How can a small protein hold a surface that mixes oily side chains with long, positively charged ones? Nonpolar groups favor burial, while charged and polar groups need water or a suitable partner. This is the problem posed by our site on a DUF1062 domain-containing protein from Eubacteriales, where helices, strands and loops meet.

Target sequence: MSCFNRYRWELVPNNLPVVKRSCPKCKCKTSFINTEKFRVNANKNNIDVWLIYQCEKCKSTWNMAIYERVNPREIDKEEYKSFLSNDKDLVKMYSFDIGIYRKNKAEVILENISYKVNKYIIEEGFINADSIITITTKFPLEIRMDKFLSDNLNLSRSKVKFMIDNGYINSNSSNKLMKVKIVNSIELYVKNL

Starting design, a 63-residue minibinder: MERNKTIPVAETLEEFMRLLASGQEFNLPPGPNGDGELTEEEIEEAVEMFEAAKRVERERRRR

The two are predicted to dock like this:
Amino acid sequence: MSCFNRYRWELVPNNLPVVKRSCPKCKCKTSFINTEKFRVNANKNNIDVWLIYQCEKCKSTWNMAIYERVNPREIDKEEYKSFLSNDKDLVKMYSFDIGIYRKNKAEVILENISYKVNKYIIEEGFINADSIITITTKFPLEIRMDKFLSDNLNLSRSKVKFMIDNGYINSNSSNKLMKVKIVNSIELYVKNL
Amino acid sequence: MERNKTIPVAETLEEFMRLLASGQEFNLPPGPNGDGELTEEEIEEAVEMFEAAKRVERERRRR
Repeated sequence: MSCFNRYRWELVPNNLPVVKRSCPKCKCKTSFINTEKFRVNANKNNIDVWLIYQCEKCKSTWNMAIYERVNPREIDKEEYKSFLSNDKDLVKMYSFDIGIYRKNKAEVILENISYKVNKYIIEEGFINADSIITITTKFPLEIRMDKFLSDNLNLSRSKVKFMIDNGYINSNSSNKLMKVKIVNSIELYVKNL
Repeated sequence: MERNKTIPVAETLEEFMRLLASGQEFNLPPGPNGDGELTEEEIEEAVEMFEAAKRVERERRRR
């Protein structure tokens, strides 16, 4: 028996973000849908890689730059193979990398992303023990922690906010709640009320 | 005078080795662009060319 219940929650996104931008053919701001396909141009000194988006209305393409004129030695064999094969995990990784959108001056929309959460019991604690939840990801993700916890603890959003504001839910990395970046994992302490 | 001369693309390992030996400037094949998919064989060949290009660049830098 332990002082804490210990859980592992594996976080898997169900859908990909949309980009909002002006479409030159439609002459208005539209949603550009992720095609889940890369474009790769290469020569002996330079690699260019884009992730391809398409306007939902007219199918015009917009290519989001992943690598621009990068030396081949900076890209390993497995990543290069993954670009060429449109590896699903690599697509997801870049699709959720907020920094890539910022570099491309693109407005990414994350509001409608849903997640599957695979939950495992690692260790059972004493009666009335507090809980440690380790949230793991395959690639860096940024999530709305209050909404996530409300859904996964079956608590109201206001109850989750109350617990966070009073330190009943906290993490080693931040007590802030709206947007949390998870690189590989994050540990949450949840007080048993 | 034409401005956009086409640099040859090494589409096979054999062509890559020939272009490398000639000292010509050349490109590696682009990846998929949304219309078609490379076969597993085509991907493996492209990866081999990519690694070969890295070896050549590494040897050139040692000088």

All structures here are computed, and each change in binding reflects a model's rating of the interface rather than a measurement. Each variant is made from the working design, the best so far, and compared with it. Edits always refer to the binder.

What do E25Q and E57R do together? Loop residue E25 grazes target K44, while E57, on the second helix, has no stable contact.

Prediction: Computed binding goes down, and the variant cannot be placed reliably. Both edits make the binder more positive, which may suit a lysine- and arginine-bearing surface poorly.

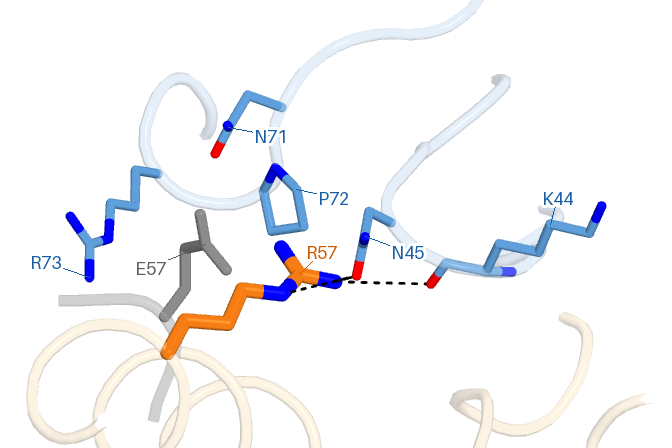
E57R near target N71, P72 and R73, with the old side chain gray, the new one orange and target residues blue. These views use one predicted model apiece and draw its polar contacts as dashes; the discussion ignores those that don't recur across predictions.

How does the design respond to G34A and I43L? The loop backbone at G34 hydrogen-bonds to target K37, and I43, on the second helix, rests against target K81, L84 and S85.

Prediction: This is a poorer predicted binder, with an uncertain placement. Leucine matches isoleucine in size but branches differently, so shape may matter, though G34A could also contribute.

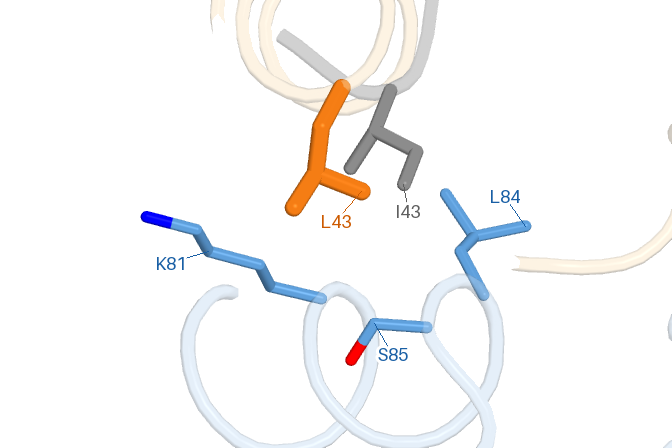
I43L beside target K81, L84 and S85.

What about G31P, V47I and K54N? Loop residue G31 makes a backbone hydrogen bond with target V40. On the second helix, V47 meets target K77 and K81, while K54 touches target P72 and R73 and hydrogen-bonds to the I75 backbone.

Prediction: Predicted affinity falls sharply, leaving no dependable pose. Proline lacks a backbone NH, isoleucine adds bulk and asparagine shortens the reach; any could be responsible.

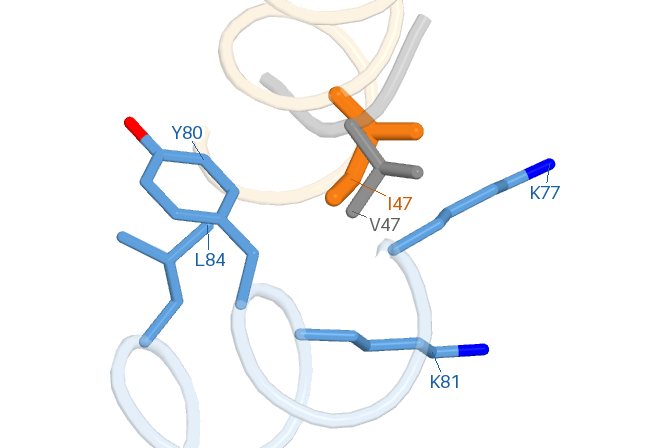
V47I among target K77, Y80, K81 and L84.

Where do A46M, F50K and K54Q lead? All lie on the second helix. A46 brushes target Y80 and L84, F50 nestles among target I47, P72, I75 and Y80, and K54 bonds to the target's I75 backbone.

Prediction: Computed binding drops steeply, and the model cannot settle on a complex. Putting a charge into the ring's largely nonpolar pocket is the likeliest cost.

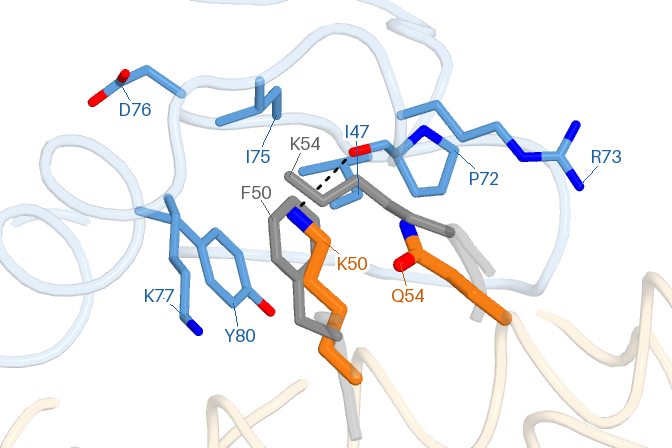
F50K and K54Q near target I47, P72, I75 and Y80.

What if K54Q comes with L20Y and G34P? L20, on the first helix, has no regular partner, while G34 and K54 hydrogen-bond to target K37 and I75 respectively.

Prediction: Predicted affinity rises, and this becomes the working design. Q54 bonds to the backbones of target P72 and I75; Y20 and P34 make no lasting contact. Binder E51 gains a salt bridge to target K77, binder A53 meets target P72, and binder E57 bonds to target N71, while loop contacts with target V40 and N43 fade. A neutral amide may suit this positive neighborhood better than lysine, though no edit is isolated.

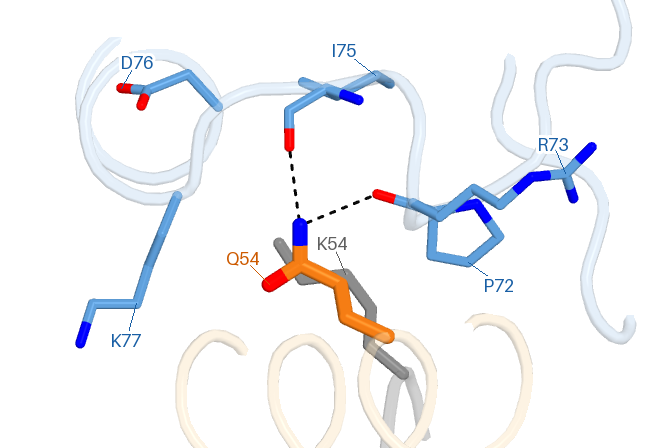
K54Q beside target P72, R73 and I75.

How do L28R and G31L fare? These loop residues now only skim target A42 and V40, respectively.

Prediction: The variant is a poorer predicted binder. R28 lies against target A42, L31 still only skims target V40, and binder F50 adds a contact with target K77. These contacts do not explain the decline.

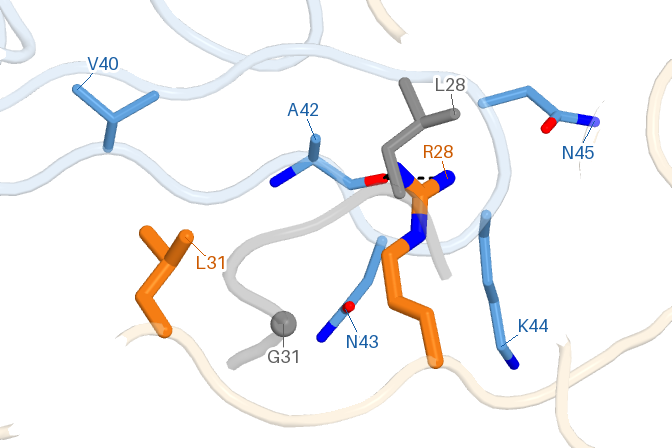
L28R and G31L near target V40 and A42, with the old binder laid onto the new pose.

What follows from E57K and R61W? E57 hydrogen-bonds to target N71 and forms a salt bridge with target R73. Farther along the helix, R61 touches that same arginine despite their like charges.

Prediction: Computed binding goes down a long way, with no trustworthy pose. Reversing the charge at 57 probably turns attraction into repulsion, outweighing any relief from removing R61.

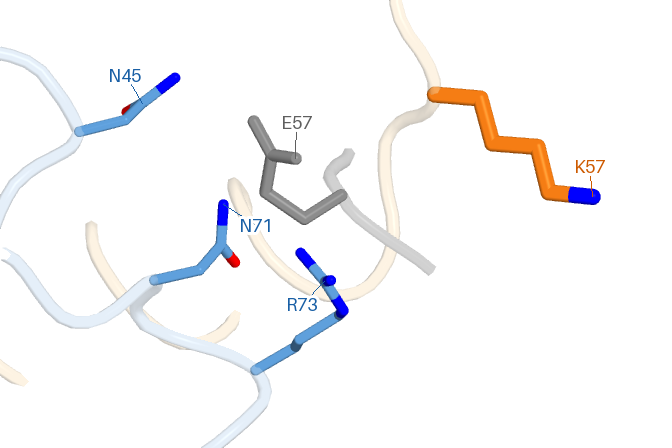
E57K near target N45, N71 and R73, with the variant laid onto the earlier design's pose.

What happens with E37I, F50I and E51D? Loop residue E37 lightly contacts target K37, F50 fills its pocket, and E51 pairs with target K77.

Prediction: A much poorer predicted binder results, its position unresolved. Isoleucine is nonpolar but may not fill the space of a flat ring, and aspartate keeps the charge with less reach.

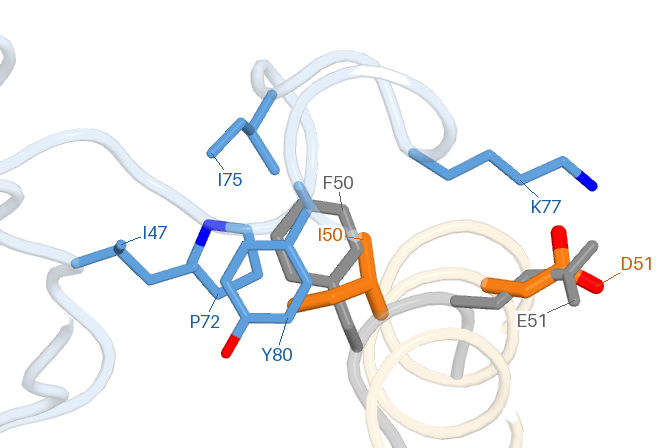
F50I and E51D near target I47, I75, K77 and Y80.

Do N33D and M49F change the picture? Loop residue N33 grazes target R39, and M49, on the second helix, has no consistent contact.

Prediction: Computed binding is about level, so the working design stays. D33 forms a salt bridge with target R39, F49 finds no partner, and binder R61 stops leaning on target R73. An exposed ion pair may earn little because water competes for both charges.

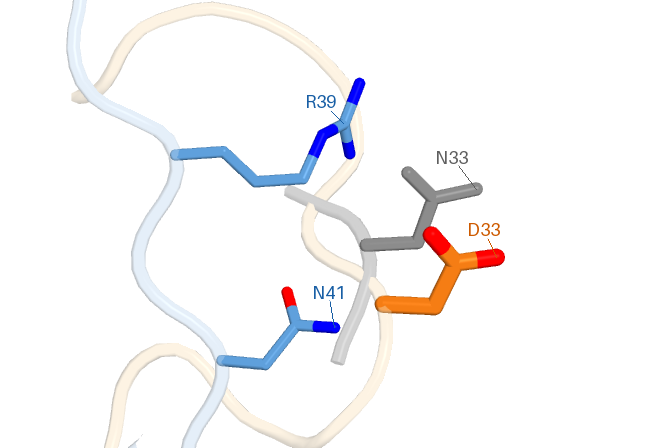
N33D beside target R39 and N41.

What is the effect of L28D and I43V? L28 is in slight contact with target A42, and I43 sits against target K81, L84 and S85.

Prediction: Predicted affinity falls far, and no reliable complex emerges. Valine may leave a gap beside target L84, while aspartate replaces a nonpolar group that could help organize the loop.

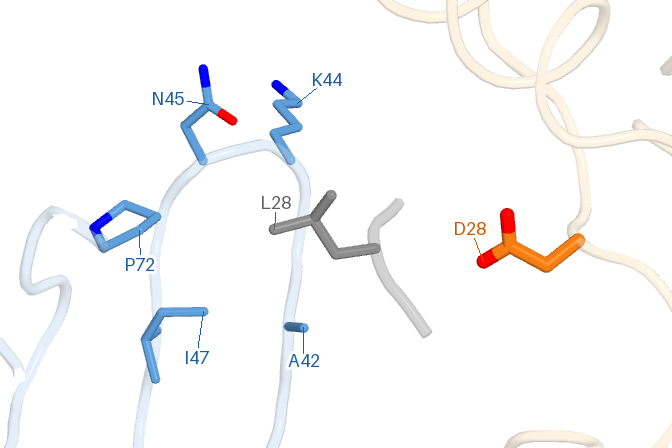
L28D near target A42, K44 and I47, with the variant laid onto the earlier design's pose.

How about A21E and E45A? These residues, on the first and second helices respectively, have no steady partner on the target.

Prediction: The variant is a better predicted binder and takes over as the working design. Neither new residue makes a stable contact, but binder F26 now meets target K44, and binder E57 meets target N45. The effect seems indirect, perhaps through how the helices sit.

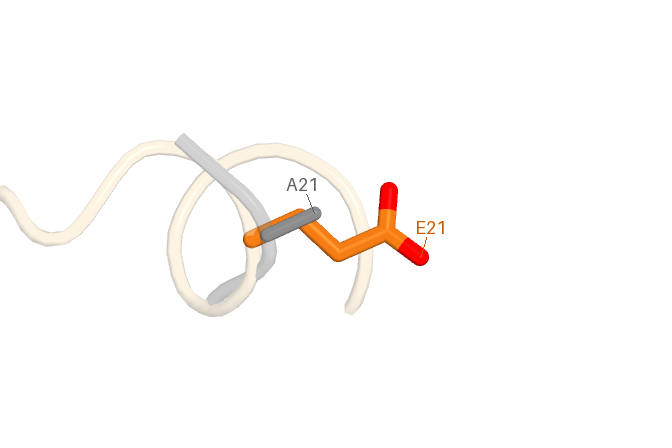
A21E, with no target residue close enough to be drawn.

What comes of I43L with F50H? I43 covers the patch around target L84, and F50 occupies the pocket lined by target I47, P72, I75 and Y80.

Prediction: Computed binding plunges, and the pose is in doubt. Histidine keeps a ring, but a smaller, more polar one that may suit the pocket badly. I43L could add to the loss.

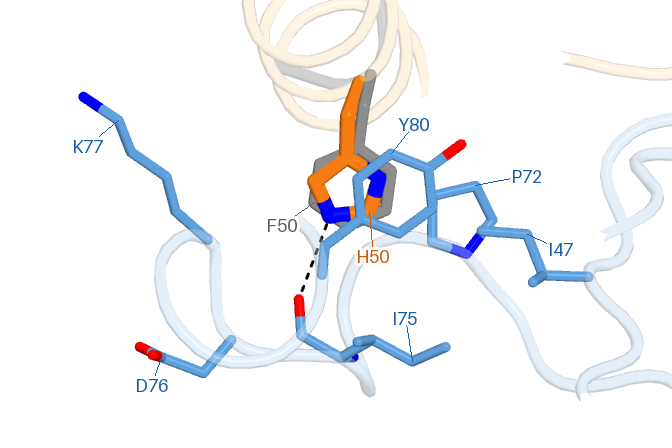
F50H among target I47, P72, I75 and Y80.

And F50I, E51K and Q54M? F50 sits in the pocket, E51 pairs with target K77, and Q54 bonds to the target backbone at P72 and I75.

Prediction: This is a far poorer predicted binder, with no credible placement. Three likely costs coincide: the ring is gone, a lysine replaces the partner of target K77, and methionine cannot reproduce the amide's hydrogen bonds.

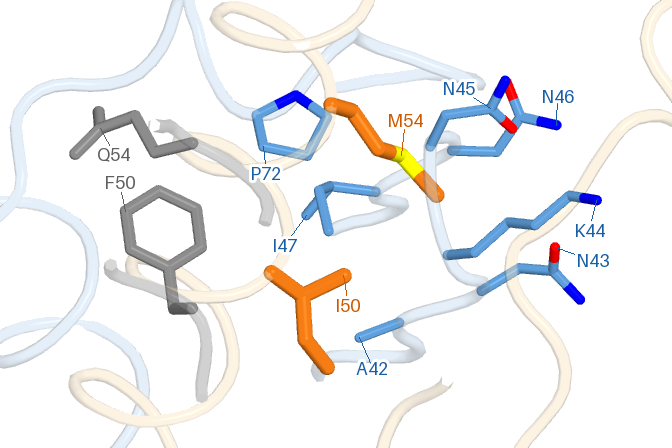
F50I and Q54M near target N45, I47 and P72, with the variant laid onto the earlier design's pose.

How does the interface take N33R and A53R? N33 now makes a backbone hydrogen bond with target N41, and A53 rests on target P72.

Prediction: Predicted affinity falls markedly. R33 only brushes target R39. R53 still touches target P72 and bonds to the target's K44 backbone, but binder E57 loses its contact with target N45. Added bulk and positive charge may cost more than the new bond returns.

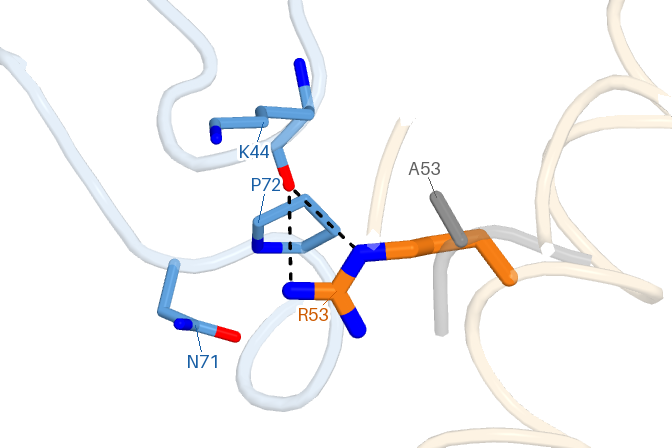
A53R near target K44, N71 and P72.

What do E37L and F50Y bring? E37 sits at the fringe of target K37, and F50 lies among target I47, P72, I75 and Y80.

Prediction: Computed binding goes down heavily, without a convincing pose. Tyrosine adds only a hydroxyl, which may lack room or a partner in the pocket. The loss of the acid at 37 may also count.

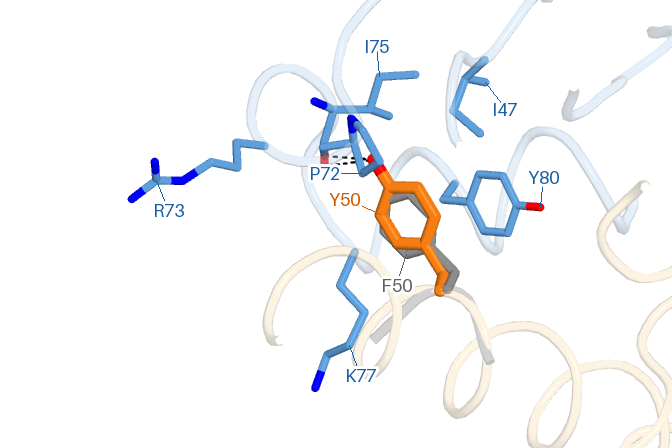
F50Y among target I47, P72, I75 and Y80.

Where do F26W and E57K take us? Loop residue F26 touches target K44 and shares a backbone hydrogen bond with it. E57 contacts target N45 and N71 and pairs with target R73.

Prediction: The variant is a much poorer predicted binder, and its pose shifts. W26 keeps the backbone bond but leans on target N45, and the loop gains contacts with target V40, I52 and L84. Binder R61 leaves target R73, while K57 lies against it. That replacement of a salt bridge with like charges probably hurts.

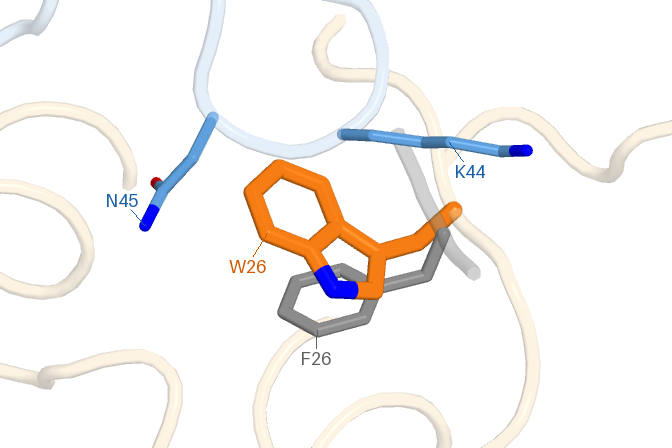
F26W beside target K44 and N45.

What results from N27K and M49I? Loop residue N27 hydrogen-bonds to target N43, while M49 has no settled contact.

Prediction: Predicted affinity rises, and both edits enter the working design. K27 only grazes target N41, A42 and N43, I49 has no regular partner, and binder F26 loses its backbone bond to target K44. The contacts do not account for the gain.

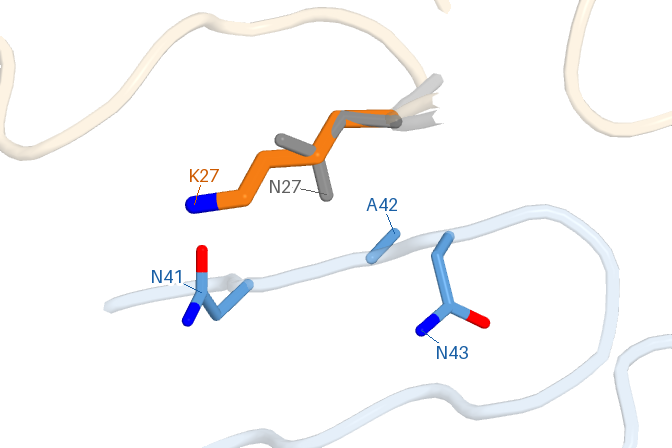
N27K near target N41, A42 and N43.

What do L38A, E57Q and R58A do? Loop residue L38 lies on target L84, E57 engages target N45, N71 and R73, and its helix neighbor R58 skims target R73.

Prediction: Computed binding goes down substantially. A38 loses hold of target L84, and A58 still skims target R73. Q57 keeps the bond to target N71 and touches P72 and R73, but forms no salt bridge. Binder Y20 loses a contact with target K44, and binder E44 its salt bridge to target K81. Lost nonpolar contact and charge pairing probably both matter.

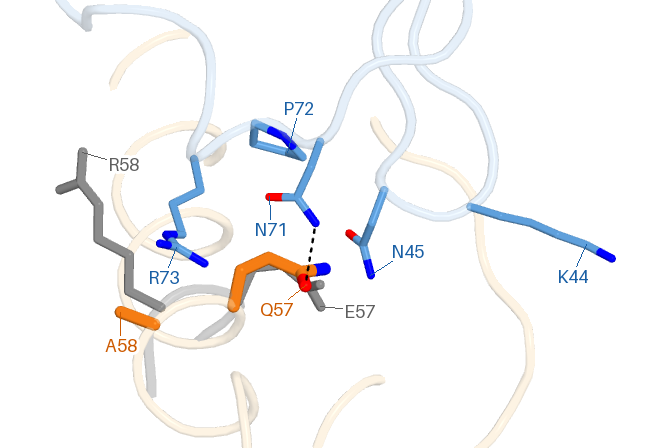
E57Q and R58A near target N71, P72 and R73.

The best design overall carries L20Y, A21E, N27K, G34P, E45A, M49I and K54Q. It is a far better predicted binder than the start, with a confidently modelled interface.

Final design: MERNKTIPVAETLEEFMRLYESGQEFKLPPGPNPDGELTEEEIEAAVEIFEAAQRVERERRRR

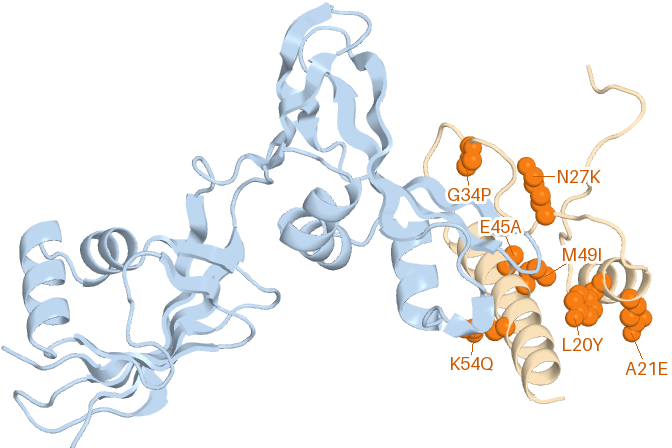
The final complex, with the target pale blue, the binder pale orange and the side chains that differ from the start as orange spheres.

So what does this target want? Because the edits come in groups, each preference is an inference. The predictions favor a binder helix with phenylalanine at 50, set among target I47, P72, I75 and Y80; every variant replacing it is a far poorer predicted binder. They also favor keeping binder I43 and L38 against target L84, V47 between target K77 and K81, and a small A53 on target P72.

Around this nonpolar core, they favor glutamates at binder 44, 51 and 57, pairing with target K81, K77 and R73, and glutamine at 54 to bond with the target backbone. Binder Y20 and F26 against target K44, and L28 along target A42 and N43, complete the edge. The predictions argue against adding positive charge at binder 51, 53 or 57, placing a charge at 28, putting polar groups in the phenylalanine pocket, and reshaping I43, even to leucine or valine.